Exposed leucines on helices, with charged side chains and loops around them, pose a double problem for a binder: it has to cover nonpolar surface without stranding polar groups that would otherwise be in water. The site studied here was such a surface, on a histidine phosphatase family protein from Rhodospirillales, and the binder was a nanobody. Every structure and every shift in binding described below was a computational prediction, untested by experiment.

Target sequence: MIPPIPFHFVRHGETDWNKTGRMQGRRDIALNATGEAQAEKLRPHIGGHGFRTIAASPLSRARRTAEILNRDLKLPLHLFDELQEFDVGPYEGSEARDWFLDWRLGQPVAGVESFADFATRIRSAMQQVLALPGPVLVVAHGGVVWALEHLMGLPVETDLANTTLAHFRPTPDTAPRWRIDVLETRA

Starting nanobody: QVQLQESGGGLVQAGGSLRLSCAVSGSISSLSNMDWYRQAPGKQRELVASLIFLGFTDYADSVKGRFTITRDNAKNTVYLQMNSLKPEDTAVYYCHALRFSRRGLGSAEEYWGQGTQVTVSS

Modelled complex:
């Protein structure tokens, strides 16, 4: 269960493998210059949300994005191994994505972390993250958004762009009982 | 096309048990989230239990450990087992479904049942 506590989410900045459409998974590909600039561009828009804690994936692309966003806020930054992107196994560096739909529906793909196992560890991570002093900013990966949508009983449909801010909030009086607002920063 | 029909409500003493059933008519795939909601008089509707299609379950804190949601795919039926019932559990209980399309994850259809009354006497 994801605790019914609102939080914000940022997908890490661009890497060279994002730019060329290559899957990264657990491979520790760093931000490229564009990714660093994206995080810098987002940084002045983070302060208005009253964040008390930042939680991030330890992969350098997410950690570095979080560090840039945190430069002036100087909040506690916690790393959670379980917030890492799903393990794409033999598809590291591949552009072949035709299996993504079936995989998100629970079909096994050889050598790839199952979506159910991935969602299970994301649930465990979020239980710890949302126990931290909030409001919390989470900095992680595109697949993590899919796991969150699944766990929240939402359609698994959001392809969050690099360094895009999203607001996840509980709506206990409605079905579905969560809402995701993708926040545009056109500064 | 898809219709949800609840049954199994009624009057029960505090400490008693009931099992609600939600019979699903029409085509609903195993790719569906199934939920139970309840609404007491003068209150907002609230989630009671959820069964997400990859097998994750979730419960409101007020019912955790007392209520269990299960699914019988052969009977096309979702159950809510309610044990150790309290007067505070008195409400209309609604079955709810989100059906996902195999053709697109962003395509979901929402269905509600008409509700079944549960009354717990002290």
């Amino acid at each position: 269960m994801i605790p019914p506590i609102p939080f914000h989410f940022v997908r890490h900045g661009e890497t060279d493998w994002n730019k060329t459409g290559r899957m990264q998974g657990r491979r520790d590909i760093a931000l490229n210059a564009t990714g660093e600039a994206q995080a810098e561009k987002l940084r002045p828009h983070i302060g208005g949300h009253g964040f008390r804690t930042i939680a991030a994936s330890p992969l350098s692309r997410a950690r570095r994005t979080a560090e840039i966003l945190n430069r002036d806020l100087k909040l506690p930054l916690h790393l959670f191994d379980e917030l890492q992107e799903f393990d794409v196994g033999p598809y590291e560096g591949s552009e072949a994505r035709d299996w993504f739909l079936d995989w998100r529906l629970g079909q096994p793909v050889a050598g790839v972390e199952s979506f159910a196992d991935f969602a299970t560890r994301i649930r465990s991570a979020m239980q710890q993250v949302l126990a931290l002093p909030g409001p919390v900013l989470v900095v992680a990966h595109g697949g993590v958004v899919w796991a969150l949508e699944h766990l929240m009983g939402l359609p698994v449909e959001t392809d969050l762009a690099n360094t895009t801010l999203a607001h996840f909030r509980p709506t206990p009086d409605t079905a579905p009982r969560w809402r995701i607002d993708v926040l545009e920063t056109r500064a | 096309q898809v219709q949800l029909q609840e049954s199994g409500g009624g009057l029960v003493q505090a400490g008693g048990s009931l099992r609600l059933s939600c019979a699903v008519s029409g085509s609903i795939s195993s790719l569906s989230n199934m939920d139970w909601y309840r609404q007491a008089p003068g209150k907002q509707r609230e989630l009671v239990a959820s069964l997400i299609f990859l097998g994750f379950t979730d419960y409101a804190d007020s019912v955790k450990g007392r209520f269990t949601i299960t699914r019988d795919n052969a009977k096309n039926t979702v159950y809510l087992q309610m044990n150790s019932l309290k007067p505070e559990d008195t409400a209309v209980y609604y079955c709810h479904a989100l059906r996902f399309s195999r053709r697109g994850l962003g395509s979901a259809e929402e269905y509600w049942g008409q509700g079944t009354q549960v009354t717990v006497s002290s």

Residues are numbered sequentially along each chain, not by an antibody scheme. In the starting model, the nanobody's CDR2 laid I52, F53, L54 and F56 against the target's helices around H150, while its D58 paired with target R177. CDR1 and CDR3 reached target L105, and framework residues met the target loop around A175. Each design was compared with the parent sequence, meaning the best one up to that point.

Design 1 combined D58→Y in CDR2 with L98→A in CDR3 and was a far poorer predicted binder. D58 had rested on target M1 and formed the salt bridge to R177, whereas L98 only grazed target G153. The variant could not be placed with confidence. Tyrosine cannot supply a negative charge, which made the lost ion pair the likelier cause.

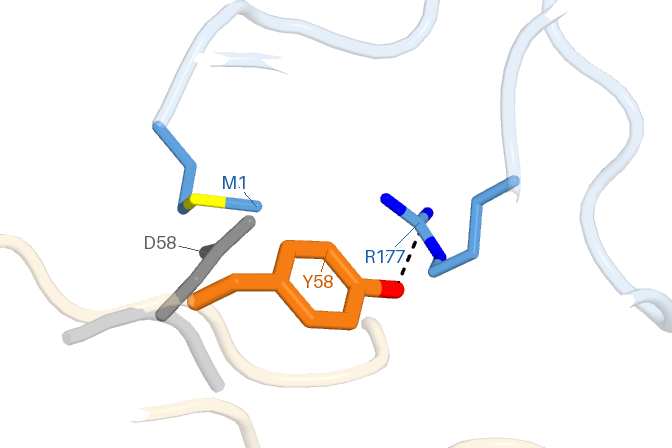
D58→Y beside target M1 and R177, with the old side chain in gray, the new one in orange and target residues in blue. In every panel, a dashed line is a polar contact in that particular model; some don't hold up in repeat predictions, and the text doesn't count them.

Design 2, I52→K with L105→I, was far inferior by the score. The nanobody's I52 had lain against target H150 and L151, and its L105 against target L101, R104, L105 and V156. No reliable complex emerged. Burying a lysine charge is costly, and isoleucine branches closer to the backbone than leucine, so either edit may have spoiled a nonpolar fit.

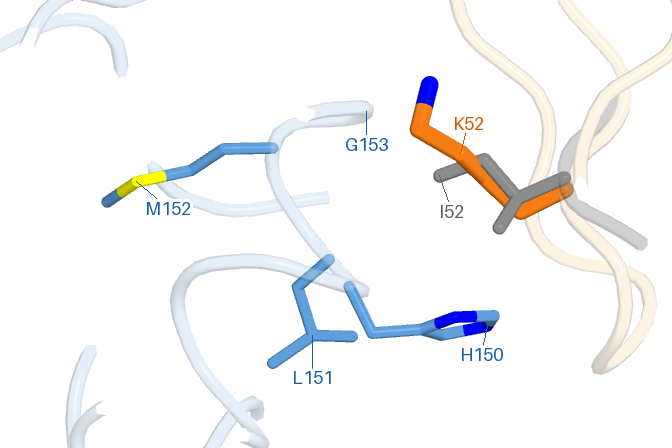
I52→K near target H150, L151, M152 and G153.

Design 3 made F100→H and L105→Y in CDR3, giving a poorer predicted binder. F100 had covered target L154 and P155. Histidine is more polar, and tyrosine may have been too bulky for the space the nanobody's L105 occupied, but the binding arrangement was too uncertain to tell.

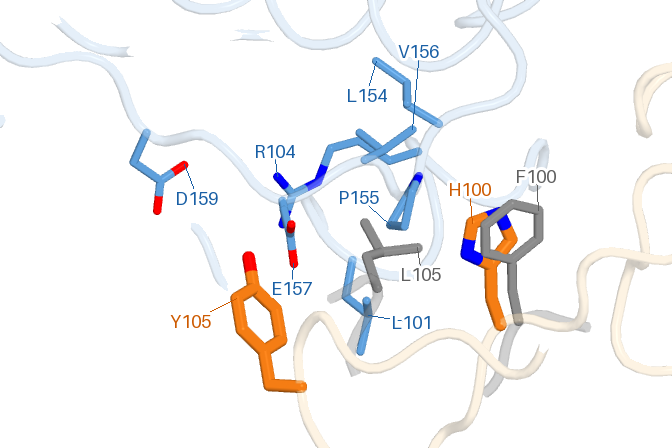
L105→Y and F100→H, overlaid on the parent's pose, near target L101, R104, L154, P155 and V156.

Design 4, with R102→L and G104→T in CDR3, was inferior by the score. R102 had brushed target L101 and L105, and the new leucine settled against the latter. Threonine lightly touched target L101, where glycine had made no lasting contact. These small gains did not explain the decline, though the loop may have missed arginine's charge or glycine's flexibility.

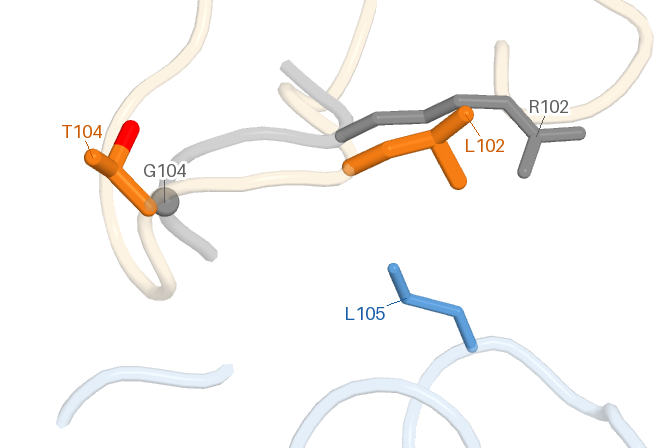
R102→L and G104→T beside target L105.

Design 5 introduced F53→N and L54→N, and the result was a much poorer predicted binder. F53 had bridged target L105 and H150, while L54 sat among target F115, A116 and H150. The model found no dependable pose, plausibly because two small amides offered little nonpolar surface and needed hydrogen-bond partners of their own.

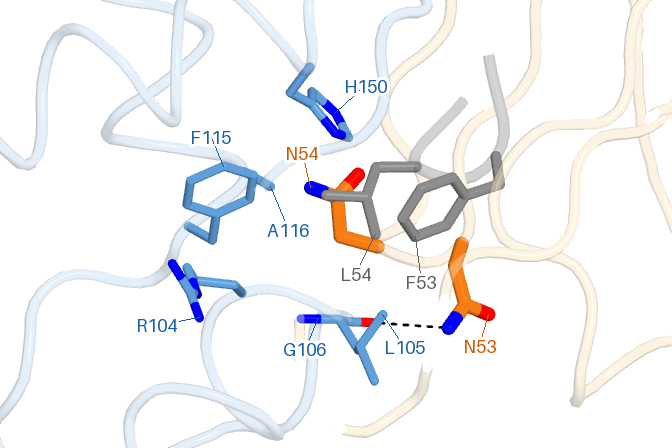
L54→N and F53→N near target L105, F115, A116 and H150.

Design 6 paired S29→L in CDR1 with I52→F and was far superior by the score. Position 29 had no persistent target contact before or after. The phenylalanine kept isoleucine's contacts with target H150 and L151 and extended to M1, M152 and G153. That wider coverage was a plausible source of the gain, although an indirect effect of L29 could not be excluded. Both edits entered the parent sequence.

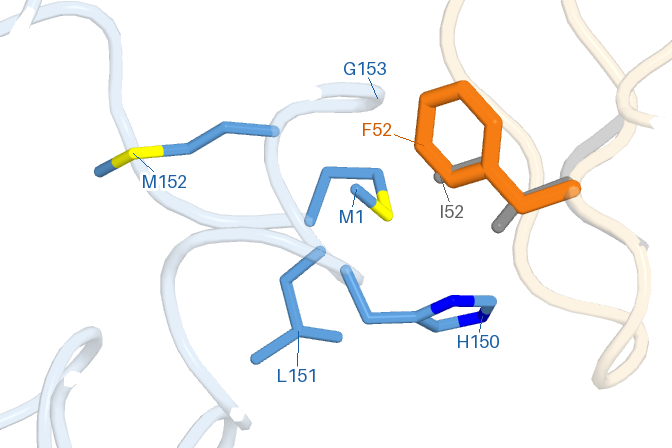
I52→F against target M1, H150, L151, M152 and G153.

Design 7, D58→M with R102→F, was a far poorer predicted binder. In the new parent sequence, the nanobody's R102 formed a salt bridge with target D102, in addition to the one from D58 to target R177. Both ion pairs were removed at once, and the complex became uncertain, suggesting that nonpolar bulk was no substitute for them.

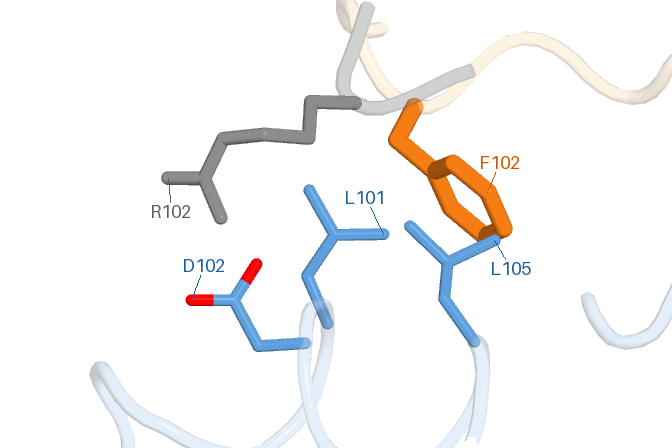
R102→F, overlaid on the parent's pose, near target L101, D102 and L105.

Design 8 carried F56→Y and D58→E and was markedly inferior by the score. F56 had nestled among target A119, T120, R123, H150 and L151, where an added hydroxyl may not have fitted. Glutamate kept the charge that faced target R177 but lengthened its tether by one carbon. No trustworthy pose resulted, a reminder that chemically conservative edits can still upset geometry.

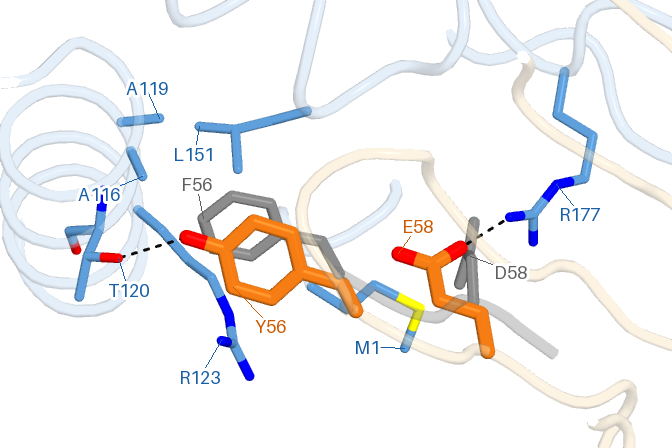
F56→Y and D58→E near target M1, A119, T120, R123, L151 and R177.

Design 9, Y59→S in CDR2 with F100→L, was a poorer predicted binder. Position 59 went from glancing contact with target R177 to a backbone hydrogen bond with it. F100 had by then only skimmed target L105 and P155, and leucine kept just the first of these, while the nanobody's R102 gained packing on target L105. The contacts offered no clear reason for the loss.

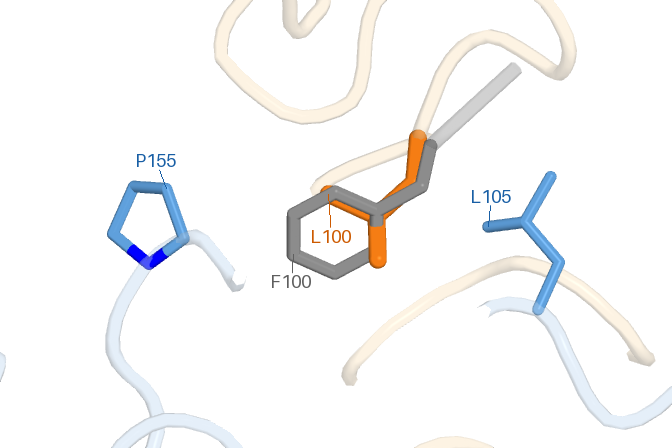
F100→L beside target L105 and P155.

Design 10 joined F53→L to F56→R and proved far inferior by the score. It removed the aromatic rings that had met target L105 and H150 and the patch around L151, and left no credible placement. An arginine at position 56 would have brought positive charge close to target R123, which may have compounded the lost packing.

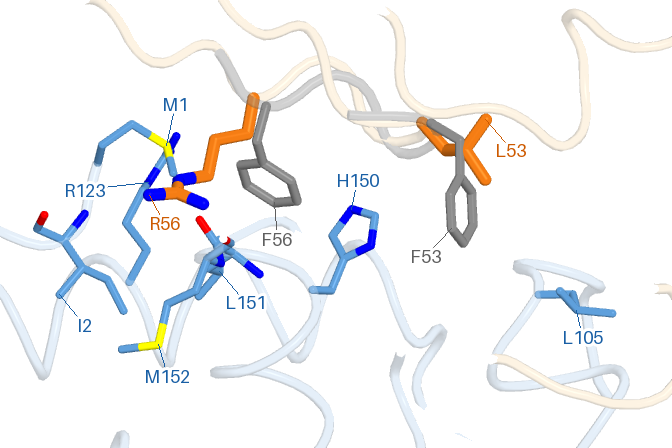
F56→R and F53→L, overlaid on the parent's pose, near target L105, R123, H150 and L151.

Design 11, L54→V with D58→I, was a much poorer predicted binder. Besides contacting target F115 and A116, L54 had packed against H150 and hydrogen-bonded to it through the backbone. Shorter, β-branched valine may have fallen short of that surface, and isoleucine could not pair with target R177. The pose was again unresolved.

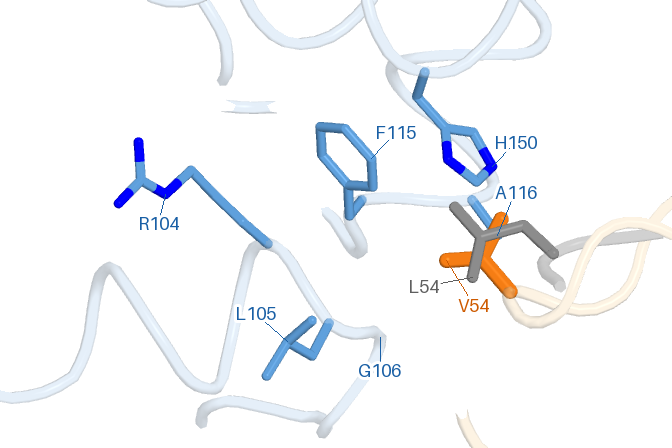
L54→V near target F115, A116 and H150.

Design 12 changed CDR3 by F100→V and S101→I and was inferior by the score. Valine pressed on target L105 more firmly than phenylalanine had, but isoleucine lost serine's faint contact with that residue, and the nanobody's L31 lost its packing there too. Two adjacent β-branched residues may have reshaped the loop at CDR1's expense.

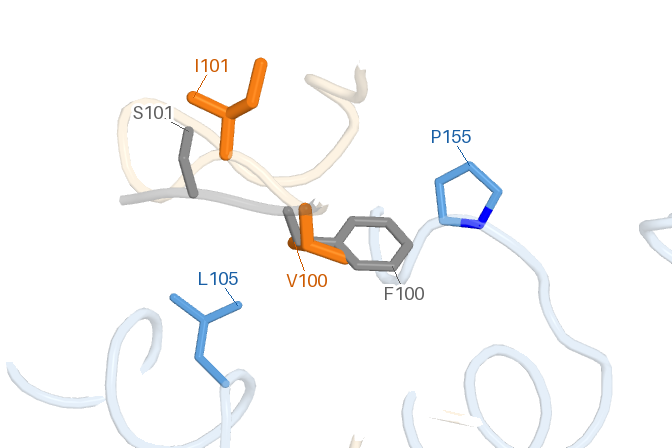
F100→V and S101→I near target L105 and P155.

Design 13, T57→L in CDR2 with F100→H, was a poorer predicted binder. Position 57 stayed at the fringe of target M1. Histidine packed against target L105, as did the nanobody's R102, and its L98 and A108 picked up target P155. The added contacts left the outcome unexplained: touching more of the target did not guarantee a better prediction.

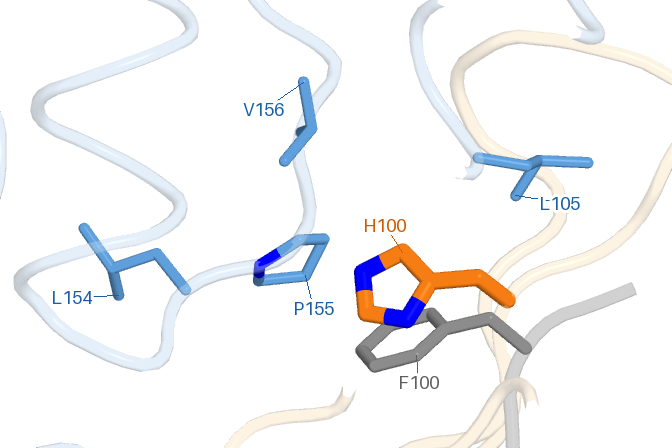
F100→H near target L105, L154, P155 and V156.

Design 14 combined F52→V with G106→I in CDR3 and was superior by the score. Valine retained only target H150 from phenylalanine's broad footprint. Isoleucine, however, lay against target L101, L105 and V156, where glycine had merely skirted P155 and E157. In the framework, Y37 gained a hydrogen bond to the backbone of target A175, and L47 gained packing on target T174 and a backbone-to-backbone hydrogen bond with D173. Isoleucine may have anchored CDR3 while the smaller valine let the framework settle, but their effects were not separated. Both edits joined L29 in the parent sequence.

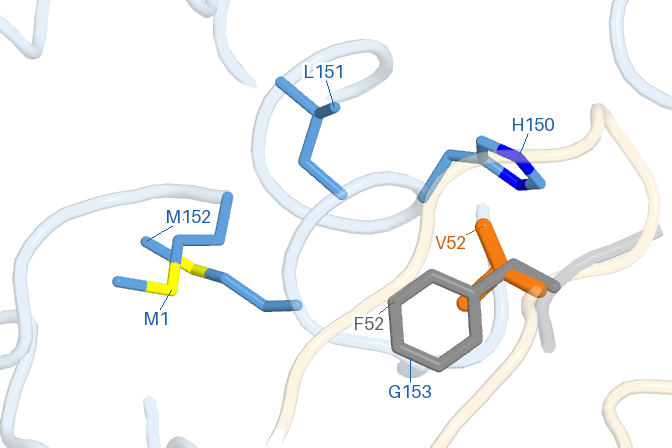
F52→V beside target M1, H150, L151, M152 and G153.

Design 15, L31→V in CDR1 with F53→L, was a far poorer predicted binder. Valine no longer reached target L105, and leucine at position 53 kept that contact but lost target H150. The newly gained framework contacts of Y37 and L47 also vanished, suggesting that trimming these side chains disturbed how the whole nanobody sat.

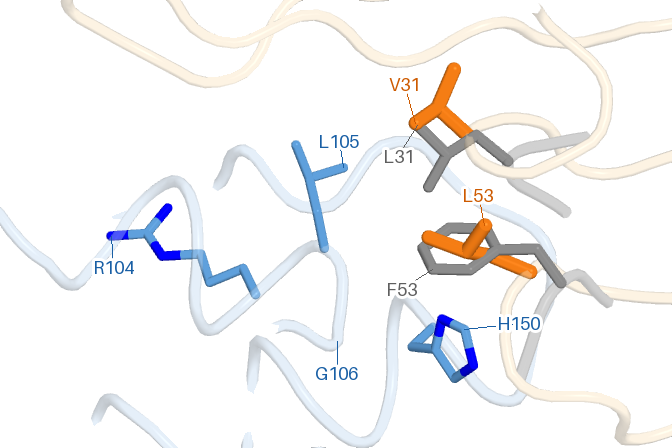
F53→L and L31→V near target R104, L105, G106 and H150.

Design 16 made D35→L in CDR1 and R102→Y, and was far inferior by the score. Position 35 lost its slight contact with target A175. Tyrosine kept arginine's packing on target L101 and added L105, but gave up the salt bridge to D102. The same framework contacts disappeared, so the extra packing apparently did not cover the losses.

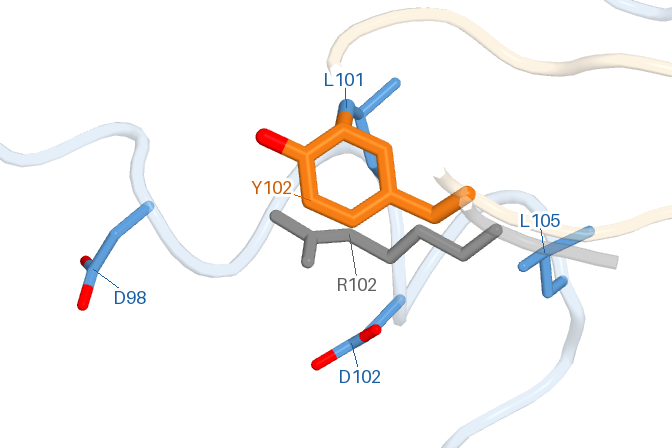
R102→Y near target D98, L101, D102 and L105.

Design 17, F56→S with R102→Y, was a much poorer predicted binder. Serine was too small to replace the ring lying between target A119, T120, R123, H150 and L151, and tyrosine again removed the charge facing target D102. Either loss could have accounted for the lack of a well-defined complex.

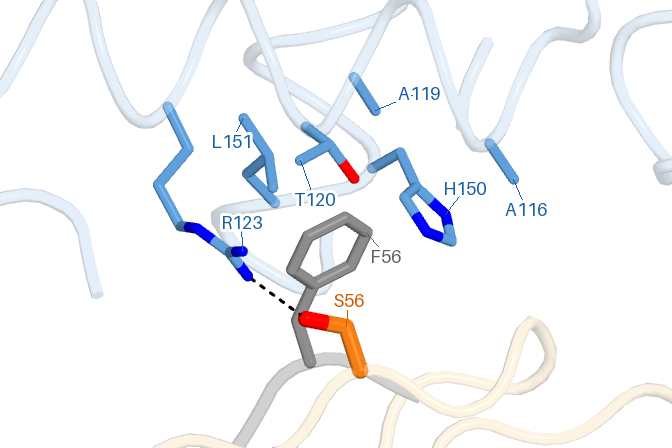
F56→S near target A119, T120, R123, H150 and L151.

The best overall was design 14, which differed from the start by S29→L, I52→V and G106→I. It was a far better predicted binder than the starting nanobody, and its interface was modelled with confidence.

Final nanobody: QVQLQESGGGLVQAGGSLRLSCAVSGSILSLSNMDWYRQAPGKQRELVASLVFLGFTDYADSVKGRFTITRDNAKNTVYLQMNSLKPEDTAVYYCHALRFSRRGLISAEEYWGQGTQVTVSS

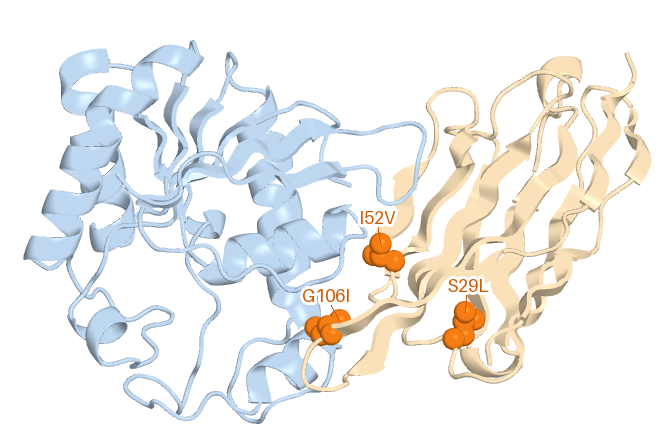
The whole final complex, with the target in pale blue, the nanobody in pale orange and side chains that differ from the start as orange spheres.

Because edits always came in pairs, the preferences at single positions remained inferences. The predictions favored a hydrophobic CDR2 core, with F53 spanning target L105 and H150, L54 against target F115 and A116, and F56 between target A119, R123 and L151. Position 52 accommodated nonpolar residues of quite different sizes. A second nonpolar cluster formed around target L105, served by the nanobody's L31 and I106, with F100 nearby on target P155. Around these, the predictions favored the nanobody's aspartate at 58 for target R177, its arginine at 102 for target D102, and hydrogen bonds from framework Y37 and L47 to the backbone of the target's D173–A175 loop.

They disfavored designs that put charged or polar groups into the CDR2 core, shrank L31, F53, L54 or F56, replaced F100, lengthened D58, or traded either salt bridge for hydrophobic bulk.